# Exploring side-chain replacements in a minibinder against a VRR-NUC domain protein

The target was a VRR-NUC domain-containing protein from Candidatus Marsarchaeota, possibly a single domain of it: MSNYTKGRAREYRVKKKLEEEGALWVVRSYGSHGLFDLTAVFPDGTRLIQVKKDYMSPKERRKLEAFARRLRAKNISVEVWFTSPRLRVERFRGSP

The starting binder had 63 residues: SRLEDLFIKLIYLINSITVNGLPEKTAKDALAKYRKESETPSEKKMVDDASKLIDKVFKKLNQ

Structure prediction before any mutation:
Amino acid sequence: MSNYTKGRAREYRVKKKLEEEGALWVVRSYGSHGLFDLTAVFPDGTRLIQVKKDYMSPKERRKLEAFARRLRAKNISVEVWFTSPRLRVERFRGSP
Amino acid sequence: SRLEDLFIKLIYLINSITVNGLPEKTAKDALAKYRKESETPSEKKMVDDASKLIDKVFKKLNQ
């Protein structure tokens, strides 16, 4: 299975989980310069999501943290979803 | 960057629809303004993609 196909499968898994959690709509990223893989729209907020297998570099983490600090709405969260070994979420902006 | 700023504006717009009940006409007027102000193909595409998402969000809210 190619790296591209594996990456698409991870995103799909995360998308399905978001839909189960009540997302109205989940779309693939389209202009964040690769910063986010998915945008999930909920009735009570918006989640900006990067999908990773099991690791995020410190440099990439700092980029997400810096972006999250620019947001001025409490109902917008920046999240990293790790799919391995199990689904795990880290949030940079939004509820603790 | 200019493109990142536009992305943030569009995310705020989307969030306002669900969280603050922004009317569809107001959302569409904002999208038209952002599209008119867009200078590059990447900026225009971003607005167009956000417009498609916003249409779907309104359809979902009206169910």
């Amino acid at each position: 299975m190619s790296n591209y196909t594996k990456g698409r499968a991870r995103e799909y898994r995360v998308k399905k989980k978001l839909e189960e959690e009540g997302a109205l709509w989940v779309v693939r990223s389209y202009g964040s310069h690769g910063l986010f893989d998915l945008t999930a729209v909920f009735p009570d907020g918006t989640r900006l999501i990067q999908v990773k297998k099991d690791y995020m570099s410190p440099k990439e983490r700092r980029k997400l943290e810096a972006f999250a600090r620019r947001l001025r709405a409490k109902n917008i969260s920046v999240e990293v979803w790790f799919t391995s070994p199990r689904l795990r979420v880290e949030r940079f902006r939004g509820s603790p | 960057s200019r493109l990142e700023d536009l992305f943030i504006k569009l995310i705020y717009l989307i969030n306002s629809i669900t969280v603050n009940g922004l009317p569809e006409k107001t959302a569409k007027d904002a999208l038209a303004k952002y599209r008119k102000e867009s200078e590059t193909p990447s900026e225009k595409k971003m607005v167009d993609d956000a417009s498609k998402l916003i249409d779907k969000v309104f359809k979902k809210l009206n169910q």

The site spanned target strands bearing L24, W25, V27, V41, T46, L48 and I76, a helix bearing F67 and R70, and nearby loops. Binder helix 1 supplied the contacts from position 3 to 19, and helix 3 those from 46 to 60. All structures were predicted, and binding outcomes were computed from them, not measured. Each design was built on, and compared with, the best so far, called the current lead.

## Design 1: Y12→R

Binder Y12 lay against target L71, A73 and I76 and hydrogen-bonded to the R72 backbone. With arginine in its place, computed binding stayed about level, and the starting binder remained the current lead. R12 bonded to the backbone of target R70 and L71, perhaps making up for the lost ring packing.

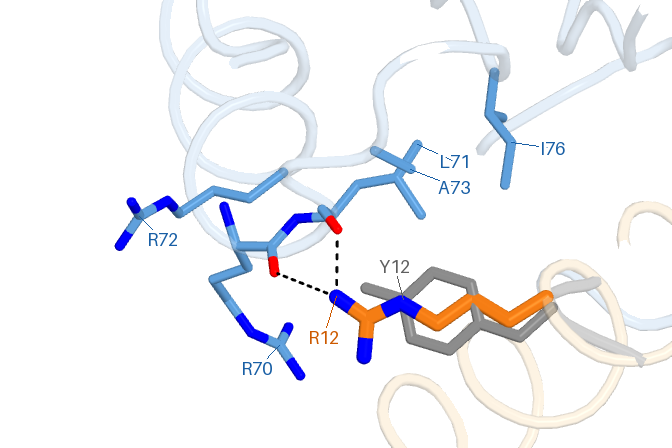
Y12→R is shown with the old side chain gray, the new one orange, and target R70, L71, R72, A73 and I76 blue. The close-ups each come from a single predicted structure, whose polar contacts are dashed; the discussion ignores those that don't recur across predictions.

## Design 2: N15→R/D49→E

Binder N15 hydrogen-bonded to both the side chain and backbone of target T46 and touched I76, while binder D49 met target Y30. The pair was predicted to be severely damaging. E49 still met Y30, but R15 rested on target N75 and I76 without the T46 bonds, and binder Y12 and T18 lost their bonds to the target backbone. Arginine was probably too long for a spot that suited a compact amide.

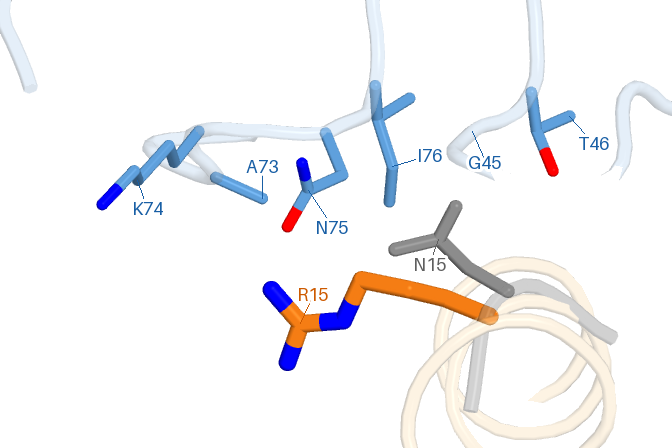
N15→R appears beside target T46, N75 and I76.

## Design 3: F7→V/M46→S

The ring of binder F7 sat among target S32, F36, L48 and F67, and binder M46 touched target G31. Shrinking both was predicted to be tolerated, without displacing the current lead. V7 retained only F36, while S46 hydrogen-bonded to the G31 backbone. New contacts elsewhere, including binder I11 with target F36, may have compensated.

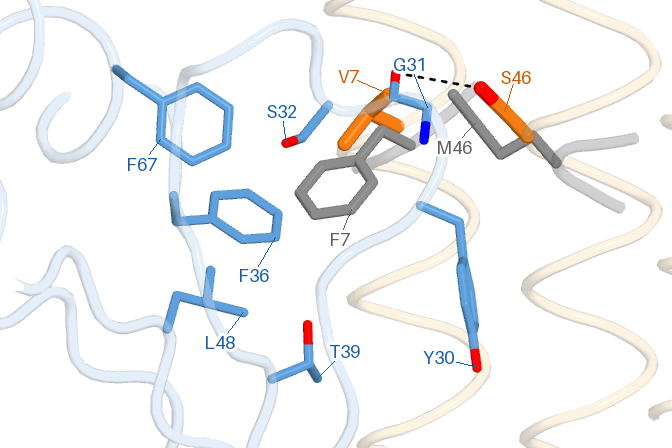
F7→V/M46→S is shown with target G31, S32, F36, L48 and F67.

## Design 4: D5→E/V19→A

Binder D5 formed a salt bridge with target R70, and binder V19 leaned on target D44 and N75. Computed binding went down. E5 kept its charge but scarcely reached R70, and A19 touched only D44. Either the missing salt bridge or the reduced packing could have been responsible.

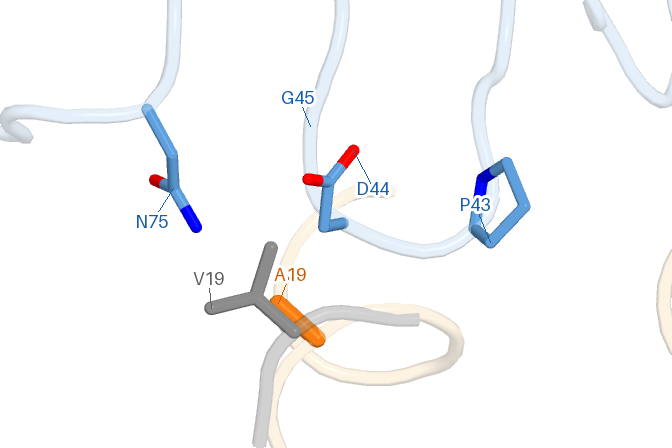
V19→A appears near target D44 and N75.

## Design 5: L3→Y/V57→I

Binder L3 touched target H33, while binder V57 rested on target V41. Predicted binding hardly moved, so neither replacement was kept. Y3 spread over target G31, S32 and H33 and bonded to the G31 backbone, and I57 shifted to target W25. Binder N15 and T18 lost hydrogen bonds to the target backbone, so gains and losses may have cancelled.

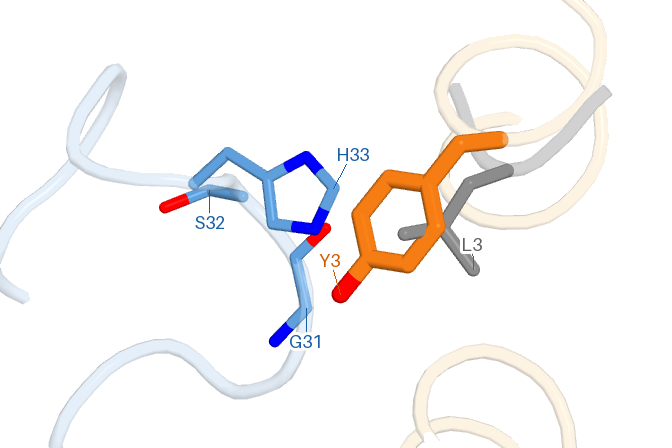
L3→Y is drawn beside target G31, S32 and H33.

## Design 6: E4→Y

Binder E4 combined packing against target F67 with a salt bridge to R70. The tyrosine version was predicted to bind more weakly. Its ring reached target L35 and F67, but this packing apparently could not substitute for the charge pairing.

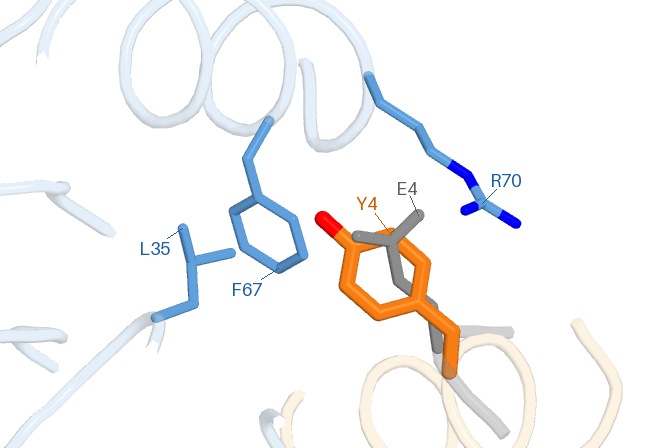
E4→Y is shown with target L35, F67 and R70.

## Design 7: V57→R

Binder V57, a small hydrophobic partner for target V41, became arginine. Computed binding fell steeply. R57 lay on target W25 instead, while binder K56 and K60 lost their contacts with target W25 and L24, and binder T18 lost its hydrogen bond. A long, charged side chain likely disrupted the fit along this nonpolar surface.

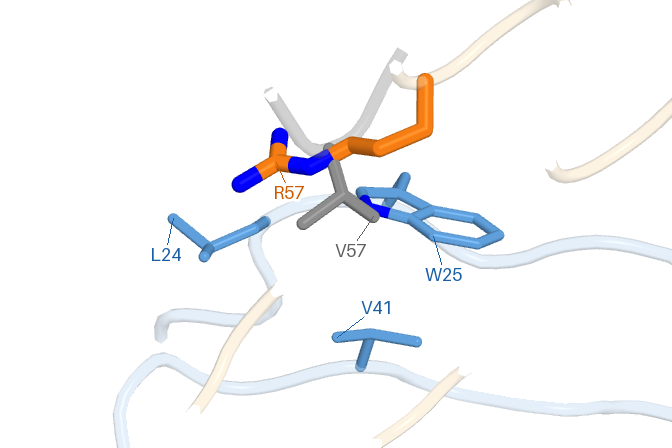
V57→R appears with target L24, W25 and V41.

## Design 8: V19→I

Binder V19, which touched target D44 and N75, was enlarged by one carbon. This was predicted to be damaging. I19 kept both partners, but neighbouring binder T18 lost its bond to the target F42 backbone. The added bulk may have nudged this end of the helix out of place.

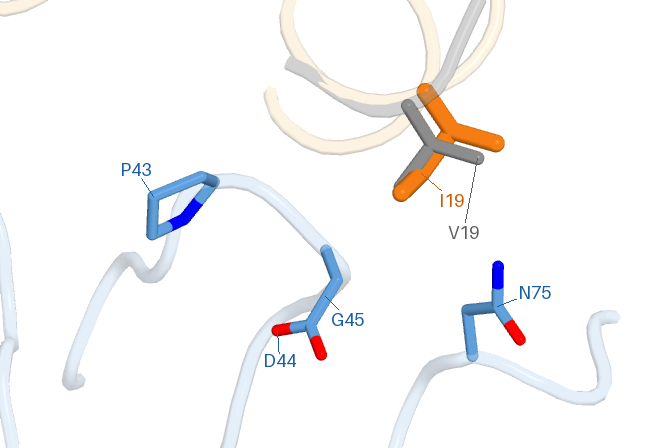
V19→I is drawn near target P43, D44, G45 and N75.

## Design 9: L3→Y/F7→G

Binder L3 had contacted target H33, and binder F7 had covered target S32, F36, L48 and F67. Replacing both lowered computed binding. Y3 again bonded to the target G31 backbone, but G7 made no lasting contact. Glycine, which lacks a side chain and tends to destabilize helices, was the likelier cause, since L3→Y had appeared in a tolerated pair.

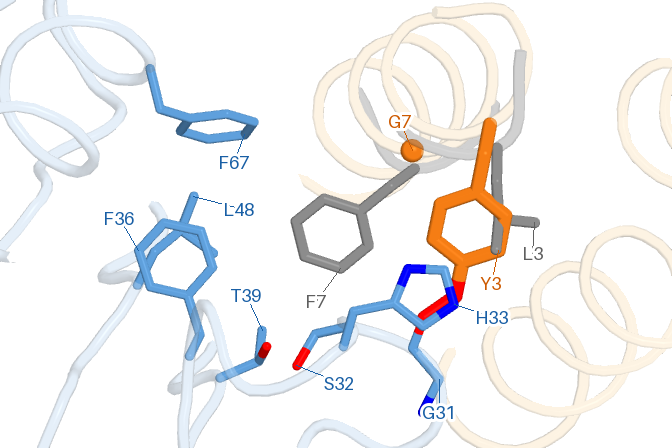
L3→Y/F7→G is shown with target G31, H33, F36, L48 and F67.

## Design 10: T18→Y

Binder T18 hydrogen-bonded to the backbone of target F42 and touched P43. With tyrosine there, the design was predicted to bind more weakly. Y18 traded those contacts for target L24, W25 and V41, while binder I14 and L53 both lost V41. The large ring seems to have crowded out existing packing.

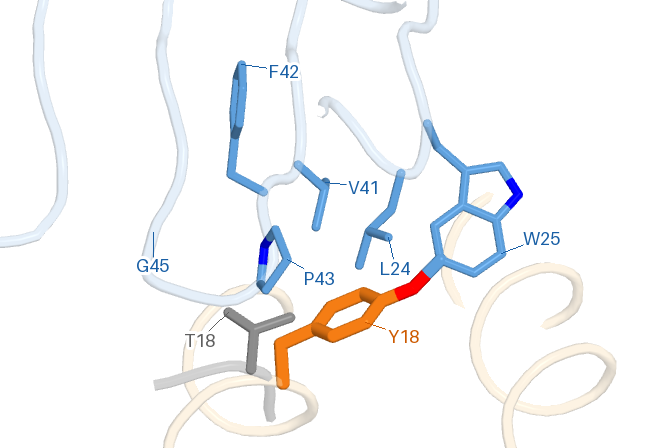
T18→Y appears among target L24, W25, V41, F42 and P43.

## Design 11: S42→A/I54→V

Neither S42 nor I54, both in binder helix 3, had a persistent contact with the target. Computed binding went up, and this design became the current lead. The new residues also stayed off the target, and the only gain was binder E4 packing against target R70. The contacts do not explain the result, although alanine generally suits helices and valine might have adjusted internal packing.

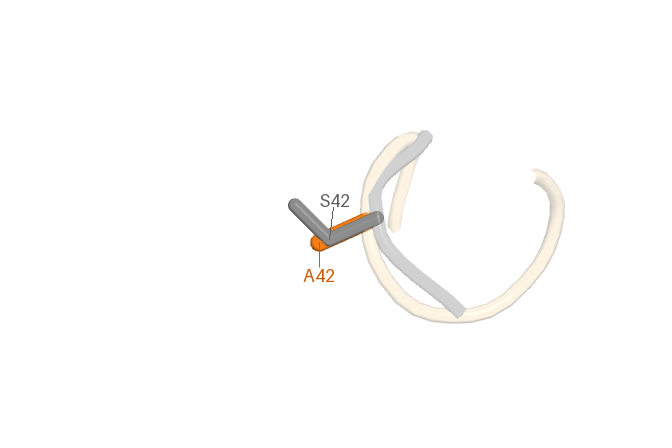
S42→A is shown with no target residue near enough to draw.

## Design 12: L53→W

Binder L53 nestled among target W25, V27 and V41. Tryptophan was predicted to be highly damaging. W53 kept W25 and V27 but lost V41, and the new packing of binder E4 on target R70 disappeared. Both side chains are hydrophobic, so the trouble was probably the size and rigidity of the indole ring.

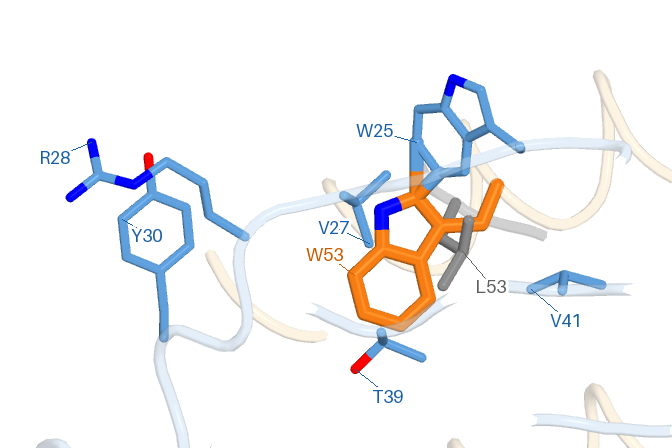
L53→W is drawn with target W25, V27 and V41.

## Design 13: Y12→E

In the current lead, binder Y12 touched target L71 and I76 and bonded to the R72 backbone. The glutamate design was predicted to bind more tightly and was carried forward. E12 hydrogen-bonded to the backbone of target R72 and A73 and lay against R72 and I76. Binder N15 also gained a bond to target N75, as did the binder K56 backbone to target W25. A carboxylate readily accepts hydrogen bonds from backbone amides, which may suit this loop better than tyrosine or arginine did.

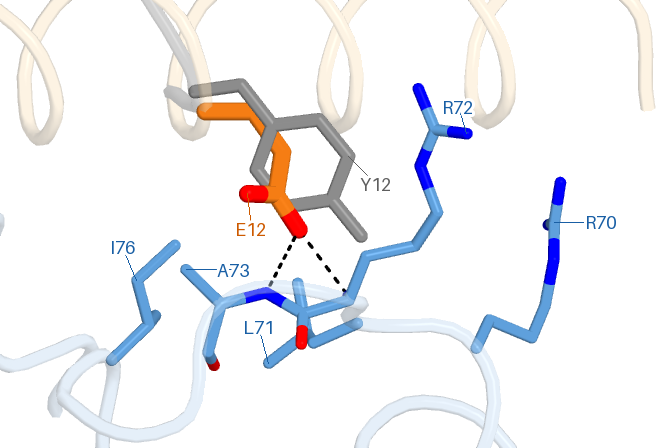
Y12→E appears beside target L71, R72, A73 and I76.

## Design 14: E4→L/V57→W

Binder E4 paired with target R70 and touched F67, while binder V57 met target V41. Computed binding dropped sharply. L4 reached target L35 and F67 without a salt bridge, and W57 moved onto target L24 and W25. Binder L53 lost target V41, and binder T18 lost its hydrogen bond. Both replacements plausibly contributed, echoing the earlier removal of charge at position 4 and the long side chain at 57.

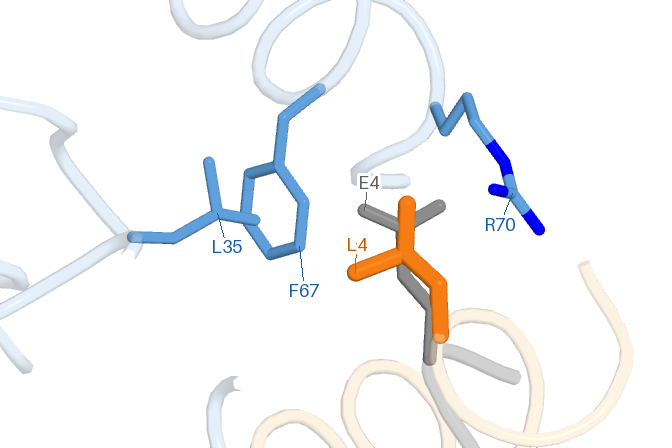
E4→L is shown with target L35, F67 and R70.

## Design 15: T18→P/D49→N

Binder T18 bonded to the target F42 backbone and touched P43, and binder D49 lay on target Y30. The pair was predicted to be advantageous and joined the current lead. P18 gave up the hydrogen bond but fitted against target L24, V41 and P43. N49 stayed on Y30, binder L61 gained target L24, and binder K56 lost its backbone bond. Proline's compact ring may have added packing without tyrosine's crowding, though neither replacement was tested alone.

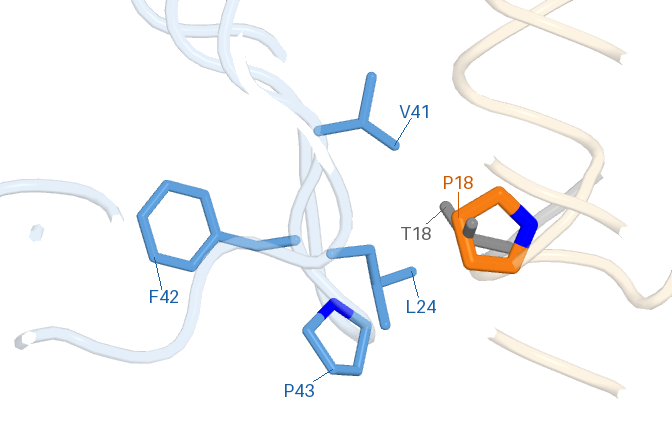
T18→P is drawn with target L24, V41, F42 and P43.

## Design 16: N49→E

Binder N49, resting on target Y30, became glutamate. Computed binding was essentially unchanged, and asparagine was retained. E49 made the same contact, suggesting that charge mattered little here and that N15→R was the more likely source of the damage in design 2.

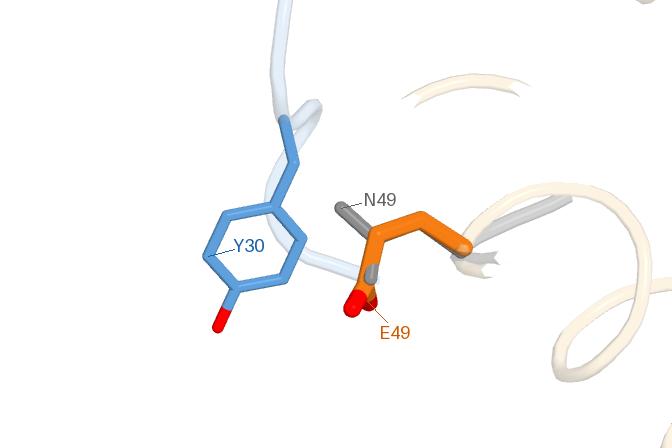
N49→E appears next to target Y30.

## Design 17: I8→E

Binder I8 was tucked against target F67, R70 and L71. The glutamate version was predicted to bind far more weakly. E8 still touched F67 and gained a salt bridge with R70, but lost L71. Binder E4, P18 and K60 also lost packing. An additional charge pair apparently could not repay the cost of placing a carboxylate on a hydrophobic patch.

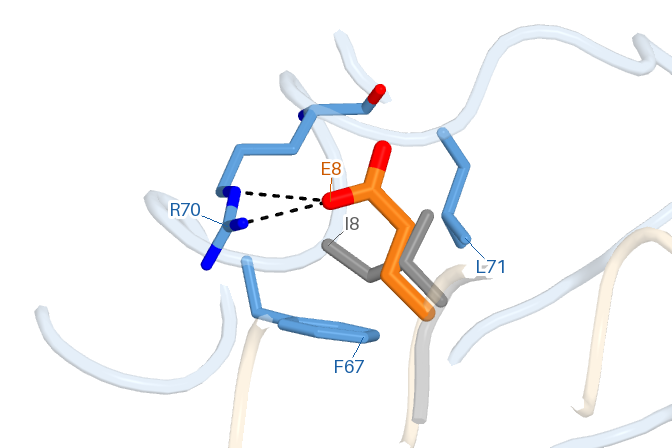
I8→E is shown with target F67, R70 and L71.

## The final design: Y12→E/T18→P/S42→A/D49→N/I54→V

Design 15 was the best overall. Its interface was modelled with confidence, and it was predicted to bind far more tightly than the starting binder.

Its sequence was: SRLEDLFIKLIELINSIPVNGLPEKTAKDALAKYRKESETPAEKKMVDNASKLVDKVFKKLNQ

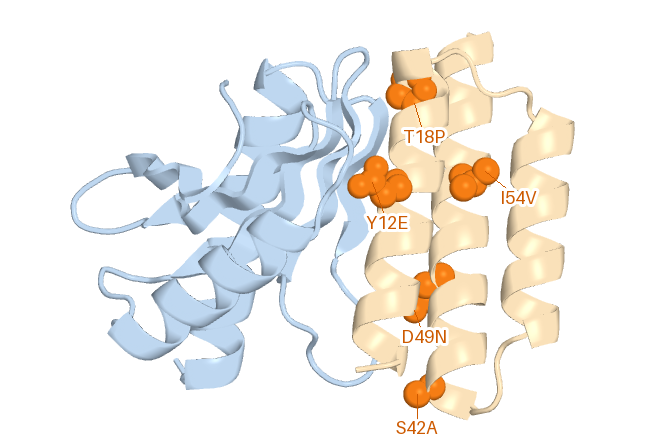
The final complex is shown with the target pale blue, the binder pale orange and the replaced side chains as orange spheres.

## What this target wants from a binder

The predictions favored a hydrophobic centre built from moderately sized side chains. Binder F7, I8 and I11 covered target F36, L48, F67, L71 and I76, while binder I14, P18, L53 and V57 covered target L24, W25, V27 and V41. Position 7 accepted valine in one pair, and proline at 18 was favored together with asparagine at 49.

Around that centre, they favored precisely placed polar groups: binder E4 and D5 facing target R70, glutamate at 12 for the backbone of target R72 and A73, and asparagine at 15 for target T46 and N75. Valine remained the preferred residue at binder position 19, whereas 49 appeared permissive.

The predictions argued against a negative charge at binder position 8, removal of the acid at 4, and large side chains at 18, 53 or 57. Less directly, because they came in pairs, glycine at 7 and arginine at 15 were also disfavored.